Designing a nanobody against an acyl carrier protein

The target is an acyl carrier protein from Planctomycetota, possibly a single domain of it: MMADEIRQAVRTHLLEDVLAGEDPSNLTDDMPLRTSGIIDSMGVIRLTGFLEQRFGIRVEAHETGVENTDTVDAIVSFVESKAD

The starting nanobody, numbered sequentially along its chain as the target is: EVQLVESGGGLVQPGGSLRLSCAASGFTFSSSYMAWFRQAPGKEREFVAESNPYGSTNYGASVVGRFTMSRDDSKNTVYLQMNSLRAEDTAVYYCAAVVLTSPGRWVDYWGQGTLVTVSS

This is the structural model for those sequences.
Amino acid sequence: MMADEIRQAVRTHLLEDVLAGEDPSNLTDDMPLRTSGIIDSMGVIRLTGFLEQRFGIRVEAHETGVENTDTVDAIVSFVESKAD
Amino acid sequence: EVQLVESGGGLVQPGGSLRLSCAASGFTFSSSYMAWFRQAPGKEREFVAESNPYGSTNYGASVVGRFTMSRDDSKNTVYLQMNSLRAEDTAVYYCAAVVLTSPGRWVDYWGQGTLVTVSS
């Protein structure tokens, strides 16, 4: 339930931001985002703002490294770890 | 109208220090993410520092331990204290803001930049 909502919201954000104009099927949940260069540092900051507002979580600046942000799967897991 | 105005750049000797300022207006500063980037001639723009609305900071690997970012919400201003400067720190330094412009939409704004030259 919560993971599906998080995944859908994260995917929508990415397809409206860094992947604007891309077919949704081109974004797979295990695709590297940071290490491939799809999301740069400003993109991570925008993603962080989105996650905090959308899910009411607080993200510390040191938590935005590749391990938490390199794939949709990683982002979903990170948000789950911060929620409740 | 969003404005970000950098100041404090200049010529400095290696090992020296400079403090950059960025005065912000036209948006809600206290809820915005503020950042510093730099770009040396012929190179890609490089992340330097970020300050989130909660006071947490993050730094690029090339500057960590030497640069300190701070923010003063009462003056809508961010600062970058640059110590132990090296020739490779020579760049145009840009202030950036990531601002909530509508529900779910964060937009980045950039200042005009201030030049820092580190040379003997």

All structures and outcomes here are computed predictions, and none has been tested in the laboratory.

What happens when the binder's Tyr54, in CDR2, is changed to Phe? The substitution is predicted to be deleterious. Both rings rest against the target's Glu52 and Arg58, so the contacts alone do not explain the difference. Phe lacks the hydroxyl, however, and a wholly nonpolar ring may be a poorer neighbour for these charged residues. The starting design remains the parent sequence, the best so far and the basis for the next round.

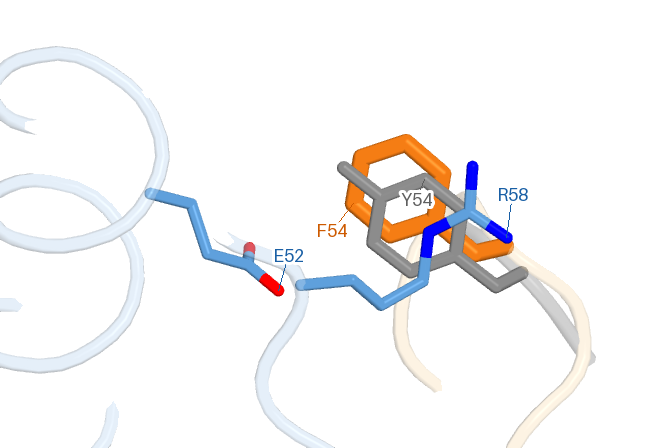
Tyr54 to Phe beside the target's Glu52 and Arg58, with the old side chain in gray, the new one in orange and target residues in blue. Each close-up shows one of several predicted models, with close polar atoms joined by dashes; some don't hold up in repeat predictions, and the text doesn't count them.

How does Asn52 to Tyr, in the same binder loop, fare? It is predicted to be deleterious. Asn hydrogen bonds to the backbone of the target's Val59, whereas Tyr gives up that bond and leans on Ala61. The binder's Tyr33 also loses touch with target Gly49, and its Glu50 with target Ile45, suggesting that the bulky ring disturbs the surrounding fit.

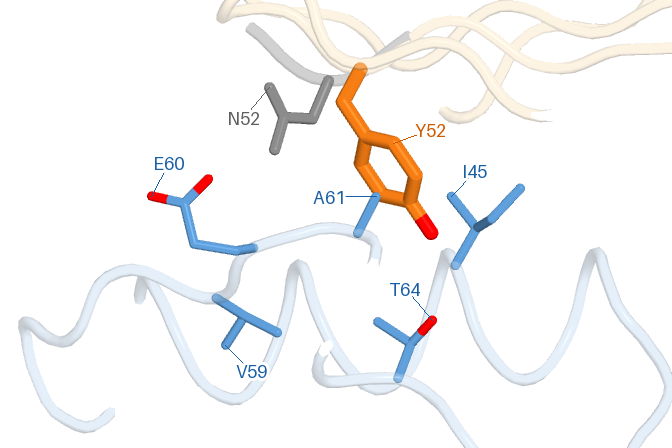
Asn52 to Tyr, with the target's Ile45, Val59, Glu60, Ala61 and Thr64.

What about Tyr33 to Gly in CDR1? The predicted effect is strongly deleterious. Tyr33 lies across the target's helical residues Ile45, Thr48 and Gly49 and hydrogen bonds to Glu52. Gly has no side chain to do either job, and the variant cannot be placed reliably on the target.

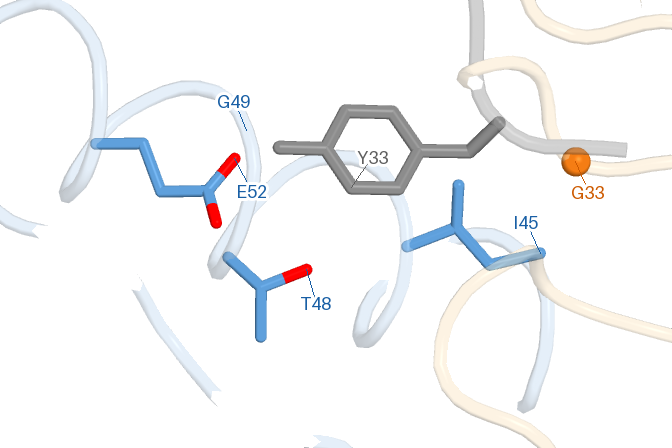
Tyr33 to Gly, with the target's Ile45, Thr48, Gly49 and Glu52.

Does Leu100 to Met in CDR3 make a difference? This round is predicted to be neutral. Met sits against the target's Gln53 just as Leu does, as might be expected of another nonpolar side chain of similar size. The binder's Ser56 picks up a contact with target Ala61, to no clear advantage, and Leu stays.

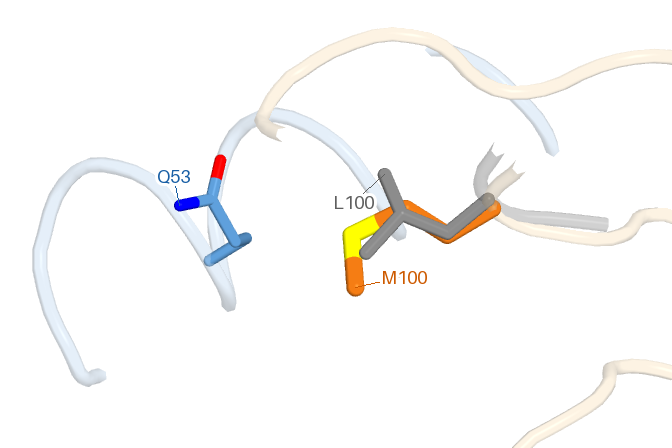
Leu100 to Met beside the target's Gln53.

And Val99 to Ile, one position earlier in CDR3? This substitution is predicted to be beneficial. Neither side chain touches the target consistently, and the binder's Ala96 even draws back from target Met42, so the contacts do not account for the gain. The extra carbon might help support the loop from within the nanobody. Ile99 joins the parent sequence.

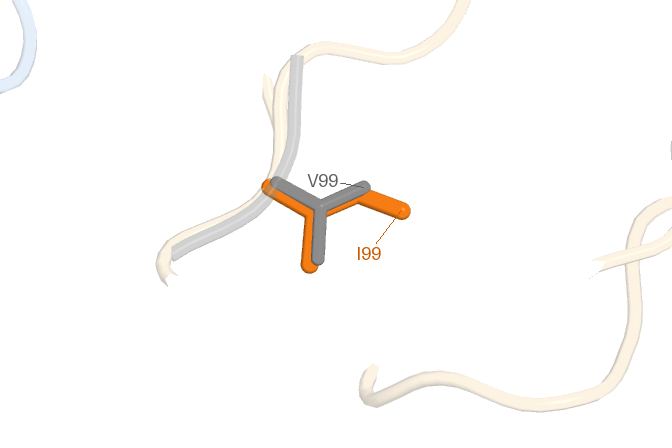
Val99 to Ile, with no target residue near enough to draw.

What does Tyr33 to Glu do in CDR1? It is predicted to be severely deleterious. In the parent sequence, the ring covers the target's Ile45, Thr48, Gly49 and Glu52 and hydrogen bonds to the last of these. With Glu, no dependable binding arrangement emerges. Losing the broad ring is a likely cause, and a negative charge near target Glu52 could add to the trouble.

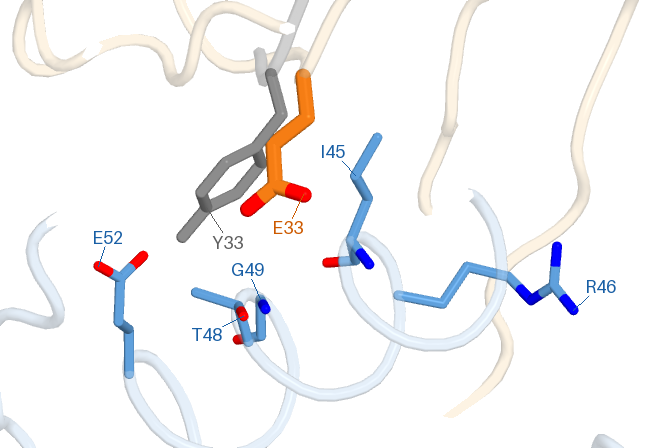
Tyr33 to Glu, with the target's Ile45, Arg46, Thr48, Gly49 and Glu52.

How is Leu100 to Tyr received in CDR3? The prediction is strongly deleterious. Tyr keeps Leu's contact with the target's Gln53 and adds a hydrogen bond to it, but the backbone of the binder's Gly104 loses its own bond to that residue. The ring may crowd the loop. An added hydrogen bond has to be weighed against whatever shifts to make room for it.

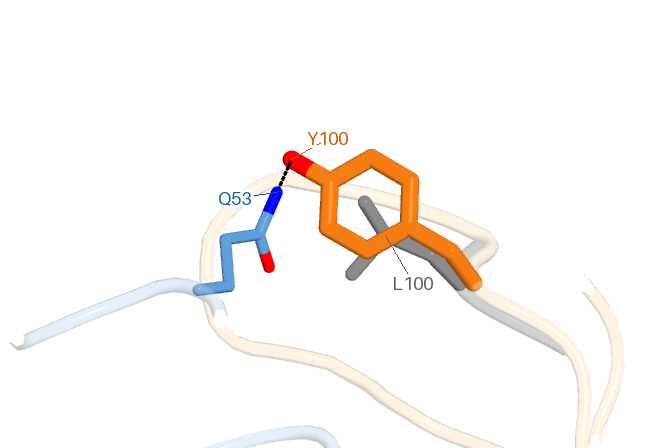
Leu100 to Tyr beside the target's Gln53.

What follows from Tyr33 to Asn? This substitution is predicted to be highly deleterious. The model finds no convincing complex once the ring that spans the target's Ile45 to Glu52 is gone. Asn is uncharged and can hydrogen bond, so neither repulsion nor a lack of polar groups explains every result here. What Gly, Glu and Asn all lack is a large aromatic surface.

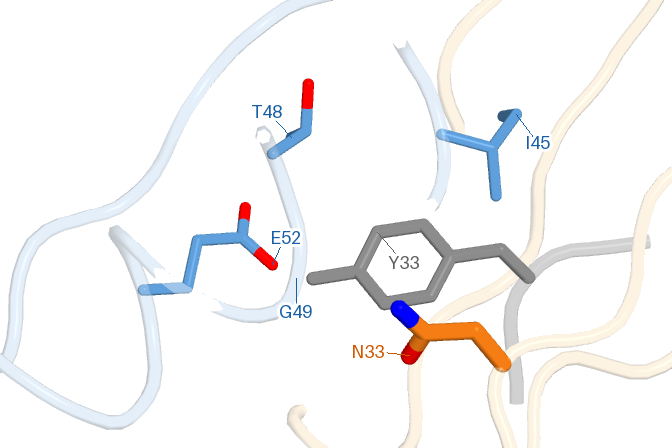
Tyr33 to Asn, with the target's Ile45, Thr48, Gly49 and Glu52.

Where does Leu100 to Phe lead? To a result predicted to be deleterious. Leu touches only the target's Gln53, while Phe also reaches Arg46, Gly49 and Phe50. Yet the binder's Gly104 loses its bond to Gln53, and its Ser56 loses both a contact with target Glu60 and a bond to the backbone of Ala61. As with Tyr, a ring here seems to unsettle interactions elsewhere.

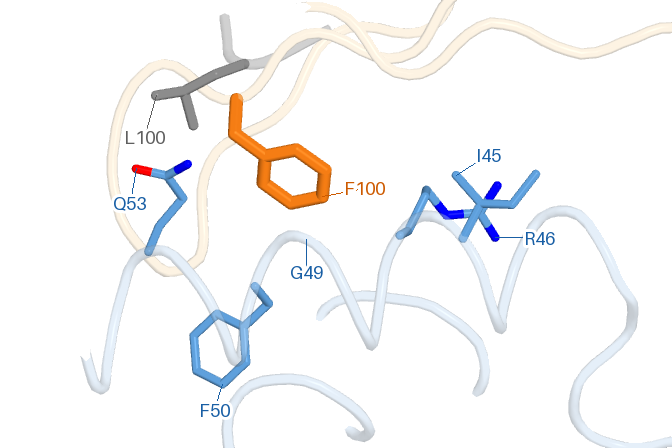
Leu100 to Phe, with the target's Ile45, Arg46, Gly49, Phe50 and Gln53.

What is the effect of Gly104 to Gln in CDR3? It is predicted to be neutral. The hydrogen bond to the target's Gln53 comes from the binder's backbone, so it survives the change of side chain. Gln adds a contact with target Phe50 that brings no evident gain, and the parent sequence keeps Gly.

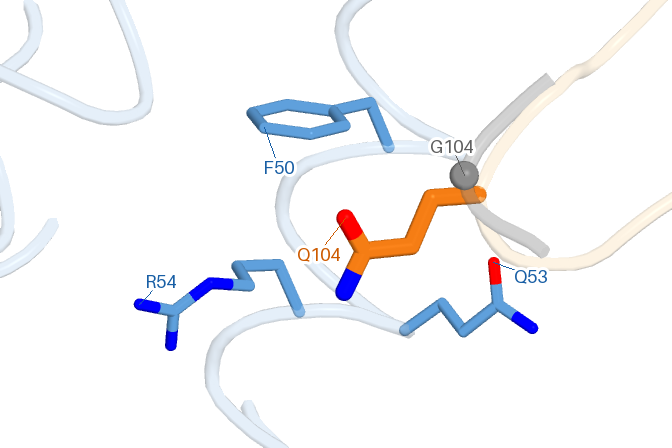
Gly104 to Gln, with the target's Phe50, Gln53 and Arg54.

How does the design respond to Ala96 to Trp at the base of CDR3? The change is predicted to be strongly deleterious. Ala only grazes the target's Met42, and the Trp variant has no trustworthy position on the target. The binder's Phe37, Val98, Asp108 and Trp110 already gather around Met42, so there is probably no room for so large a side chain.

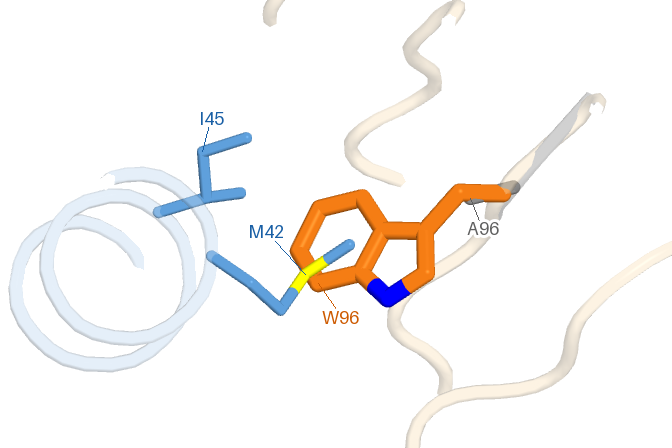
Ala96 to Trp, with the variant laid onto the earlier design's pose beside the target's Met42 and Ile45.

What comes of Val107 to Leu, also in CDR3? A deleterious effect is predicted. Val makes no lasting contact with the target and Leu merely brushes its Arg46, which does little to explain the result. Val, branched close to the backbone, may better hold the neighbouring binder residues Trp106 and Asp108 in place.

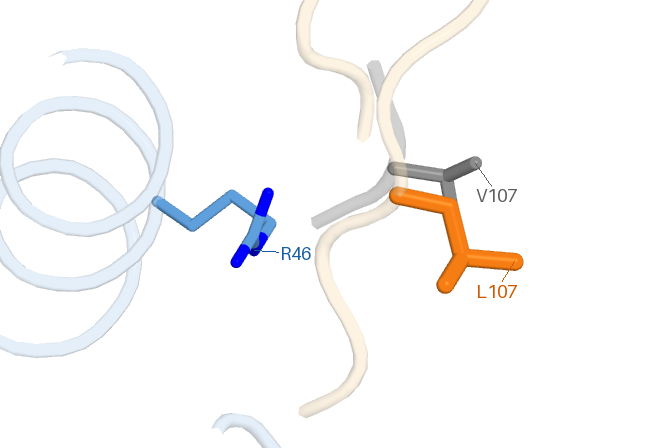
Val107 to Leu near the target's Arg46.

And Asp108 to Lys, next along the loop? It is predicted to be severely deleterious. Asp touches the target's Met42 and forms a salt bridge with Arg46. Lys would remove that attraction and bring a positive charge toward the arginine, which plausibly explains why the model no longer settles on a complex.

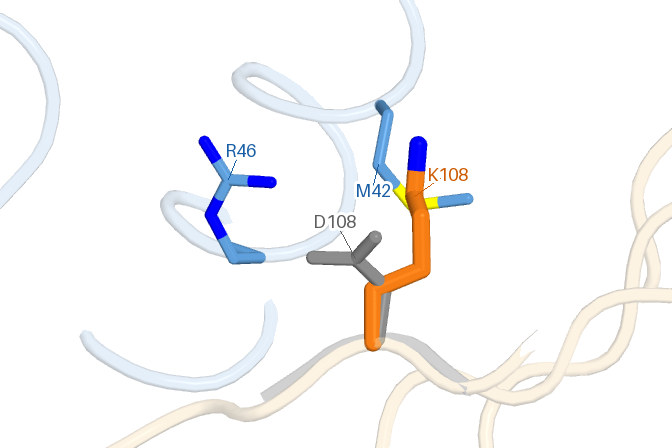
Asp108 to Lys, with the variant laid onto the earlier design's pose beside the target's Met42 and Arg46.

What happens with Pro103 to Gly in CDR3? The substitution is predicted to be beneficial. Pro only skims the target's Gln53 and Gly makes no steady contact, but their neighbours change. The binder's Arg105 gains a hydrogen bond to the backbone of target Glu16 and a salt bridge with Asp17, and its Trp106 bonds to Gln53 while Gly104 lets go. Replacing rigid Pro with flexible Gly may let the loop settle differently. The parent sequence now carries Gly103 along with Ile99.

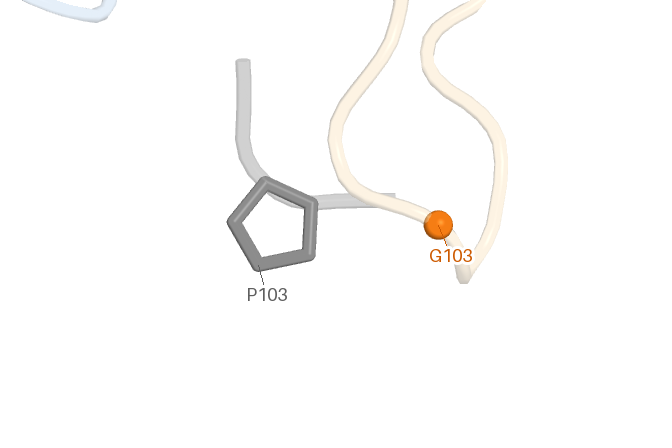
Pro103 to Gly, with the old binder laid onto the new pose and no target residue near enough to draw.

How does Tyr54 to Phe in CDR2 fare in this parent sequence? Once again it is predicted to be deleterious. The ring still meets the target's Glu52 and Arg58, while the binder's distant Arg105 loses its salt bridge with target Asp17. The same outcome in both backgrounds supports the idea that this position prefers a polar tip.

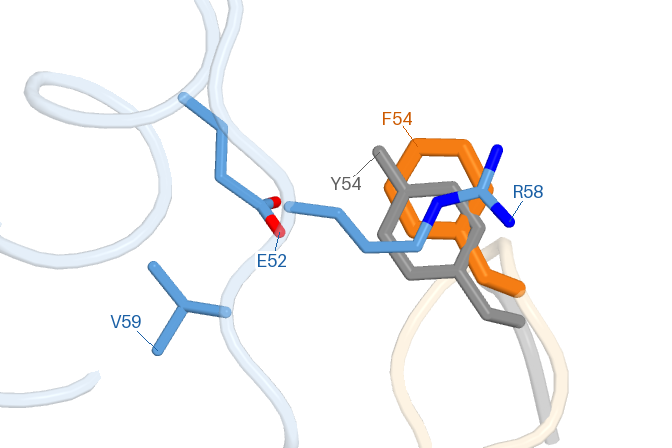
Tyr54 to Phe, with the target's Glu52, Arg58 and Val59.

What of Glu50 to Leu, at the start of CDR2? This round is predicted to be deleterious. Both side chains contact the target's Ile45, and the bridge from binder Arg105 to target Asp17 again disappears. Leu might look the more natural partner for Ile, and the local contacts do not say why it does worse. Glu may have a role within the nanobody itself.

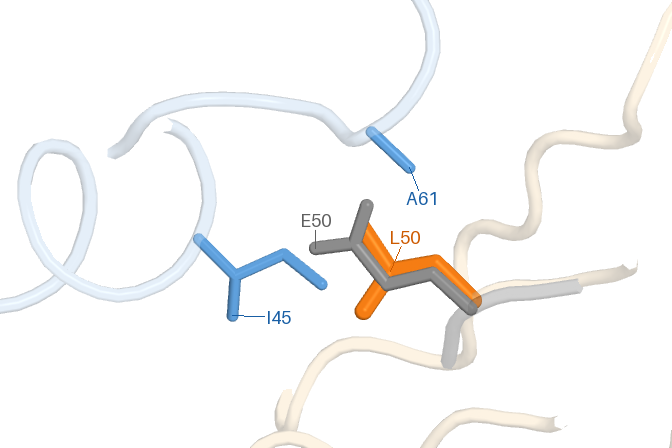
Glu50 to Leu, with the target's Ile45 and Ala61.

What does Leu100 to Gly bring in CDR3? Its predicted effect is deleterious. The contact with the target's Gln53 goes with the side chain, and the binder's Ser56 loses a hydrogen bond to target Glu60. Taken with Met, Phe and Tyr, this suggests that the position suits a medium-sized, flexible, nonpolar side chain.

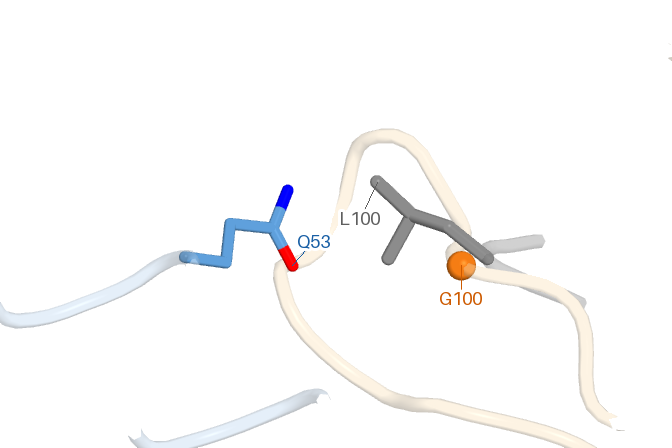
Leu100 to Gly beside the target's Gln53.

How does Tyr54 to Arg in CDR2 turn out? It is predicted to be strongly beneficial. Where Tyr simply rests against the target's Glu52 and Arg58, Arg forms a salt bridge with Glu52 and a hydrogen bond to the backbone of Val59. It still lies along target Arg58, but the new bonds appear to outweigh the nearness of like charges. Phe, Tyr and Arg thus fare progressively better as the tip grows more polar. Arg54 enters the parent sequence.

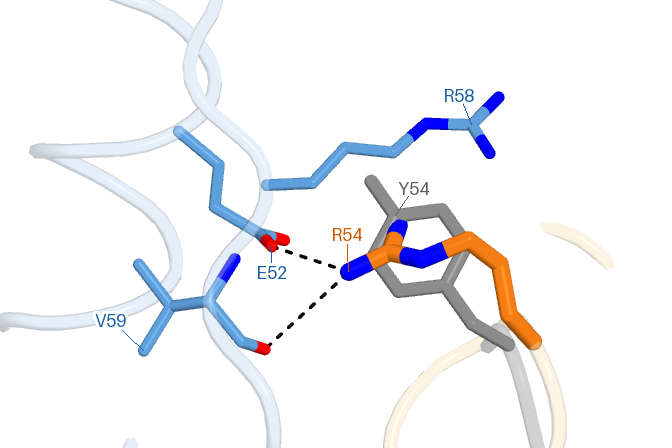
Tyr54 to Arg, with the target's Glu52, Arg58 and Val59.

What happens when the binder's Asp108, in CDR3, is changed to Val? The outcome is predicted to be strongly deleterious. Asp's contact with the target's Met42 and its salt bridge with Arg46 give way to a complex that cannot be modelled with confidence. Val carries no charge, so repulsion is not needed for such a result. Loss of the acidic group is the likely cause shared with Lys.

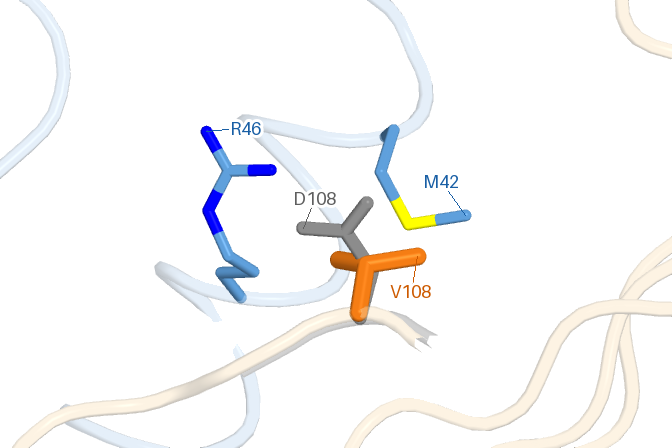
Asp108 to Val, with the variant laid onto the earlier design's pose beside the target's Met42 and Arg46.

The best design overall combines Val99 to Ile, Pro103 to Gly and Tyr54 to Arg. It is predicted to be far better than the starting nanobody, and its interface is modelled with confidence.

Its sequence is: EVQLVESGGGLVQPGGSLRLSCAASGFTFSSSYMAWFRQAPGKEREFVAESNPRGSTNYGASVVGRFTMSRDDSKNTVYLQMNSLRAEDTAVYYCAAVILTSGGRWVDYWGQGTLVTVSS

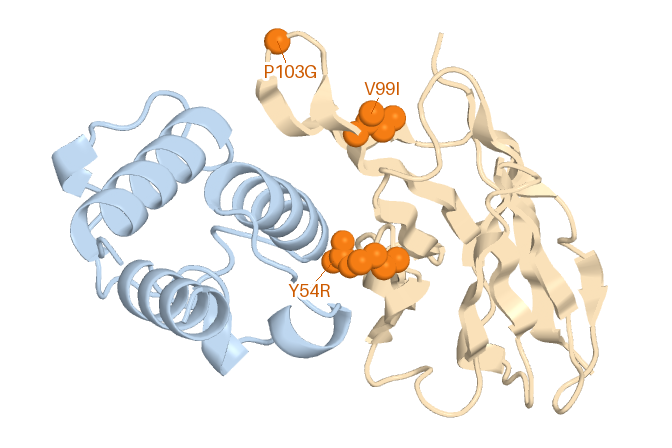
The whole final complex, with the target in pale blue, the binder in pale orange and the side chains that differ from the start as orange spheres.

What, then, does this target want from a binder? The predictions favor covering its helical face from Ser41 to Gln53 with mostly nonpolar side chains and meeting its charged residues with opposite charges. On the binder, that means Tyr33 spanning target Ile45, Gly49 and Glu52, an acidic residue at 108 facing target Arg46, and Arg54 reaching target Glu52 and the Val59 backbone. A compact polar Asn at binder position 52 bonds to that same backbone. The binder's Phe37, Phe47, Val98, Trp106 and Trp110 also line the helical face, and Ser56 and Asn58 meet the target's Glu60 to His62, though none of these is tested by substitution.

In CDR3, the predictions favor a small residue at 96, Leu or Met at 100, and Ile99, Gly103 and Val107, which probably act through the shape of the loop. They weigh against replacing Tyr33 with a smaller side chain, removing the negative charge at 108, putting rings at 52, 96 or 100, stripping the side chain from 100, and making 50 or 54 purely nonpolar. Extra contacts appear to help only when the surrounding interface can accommodate them.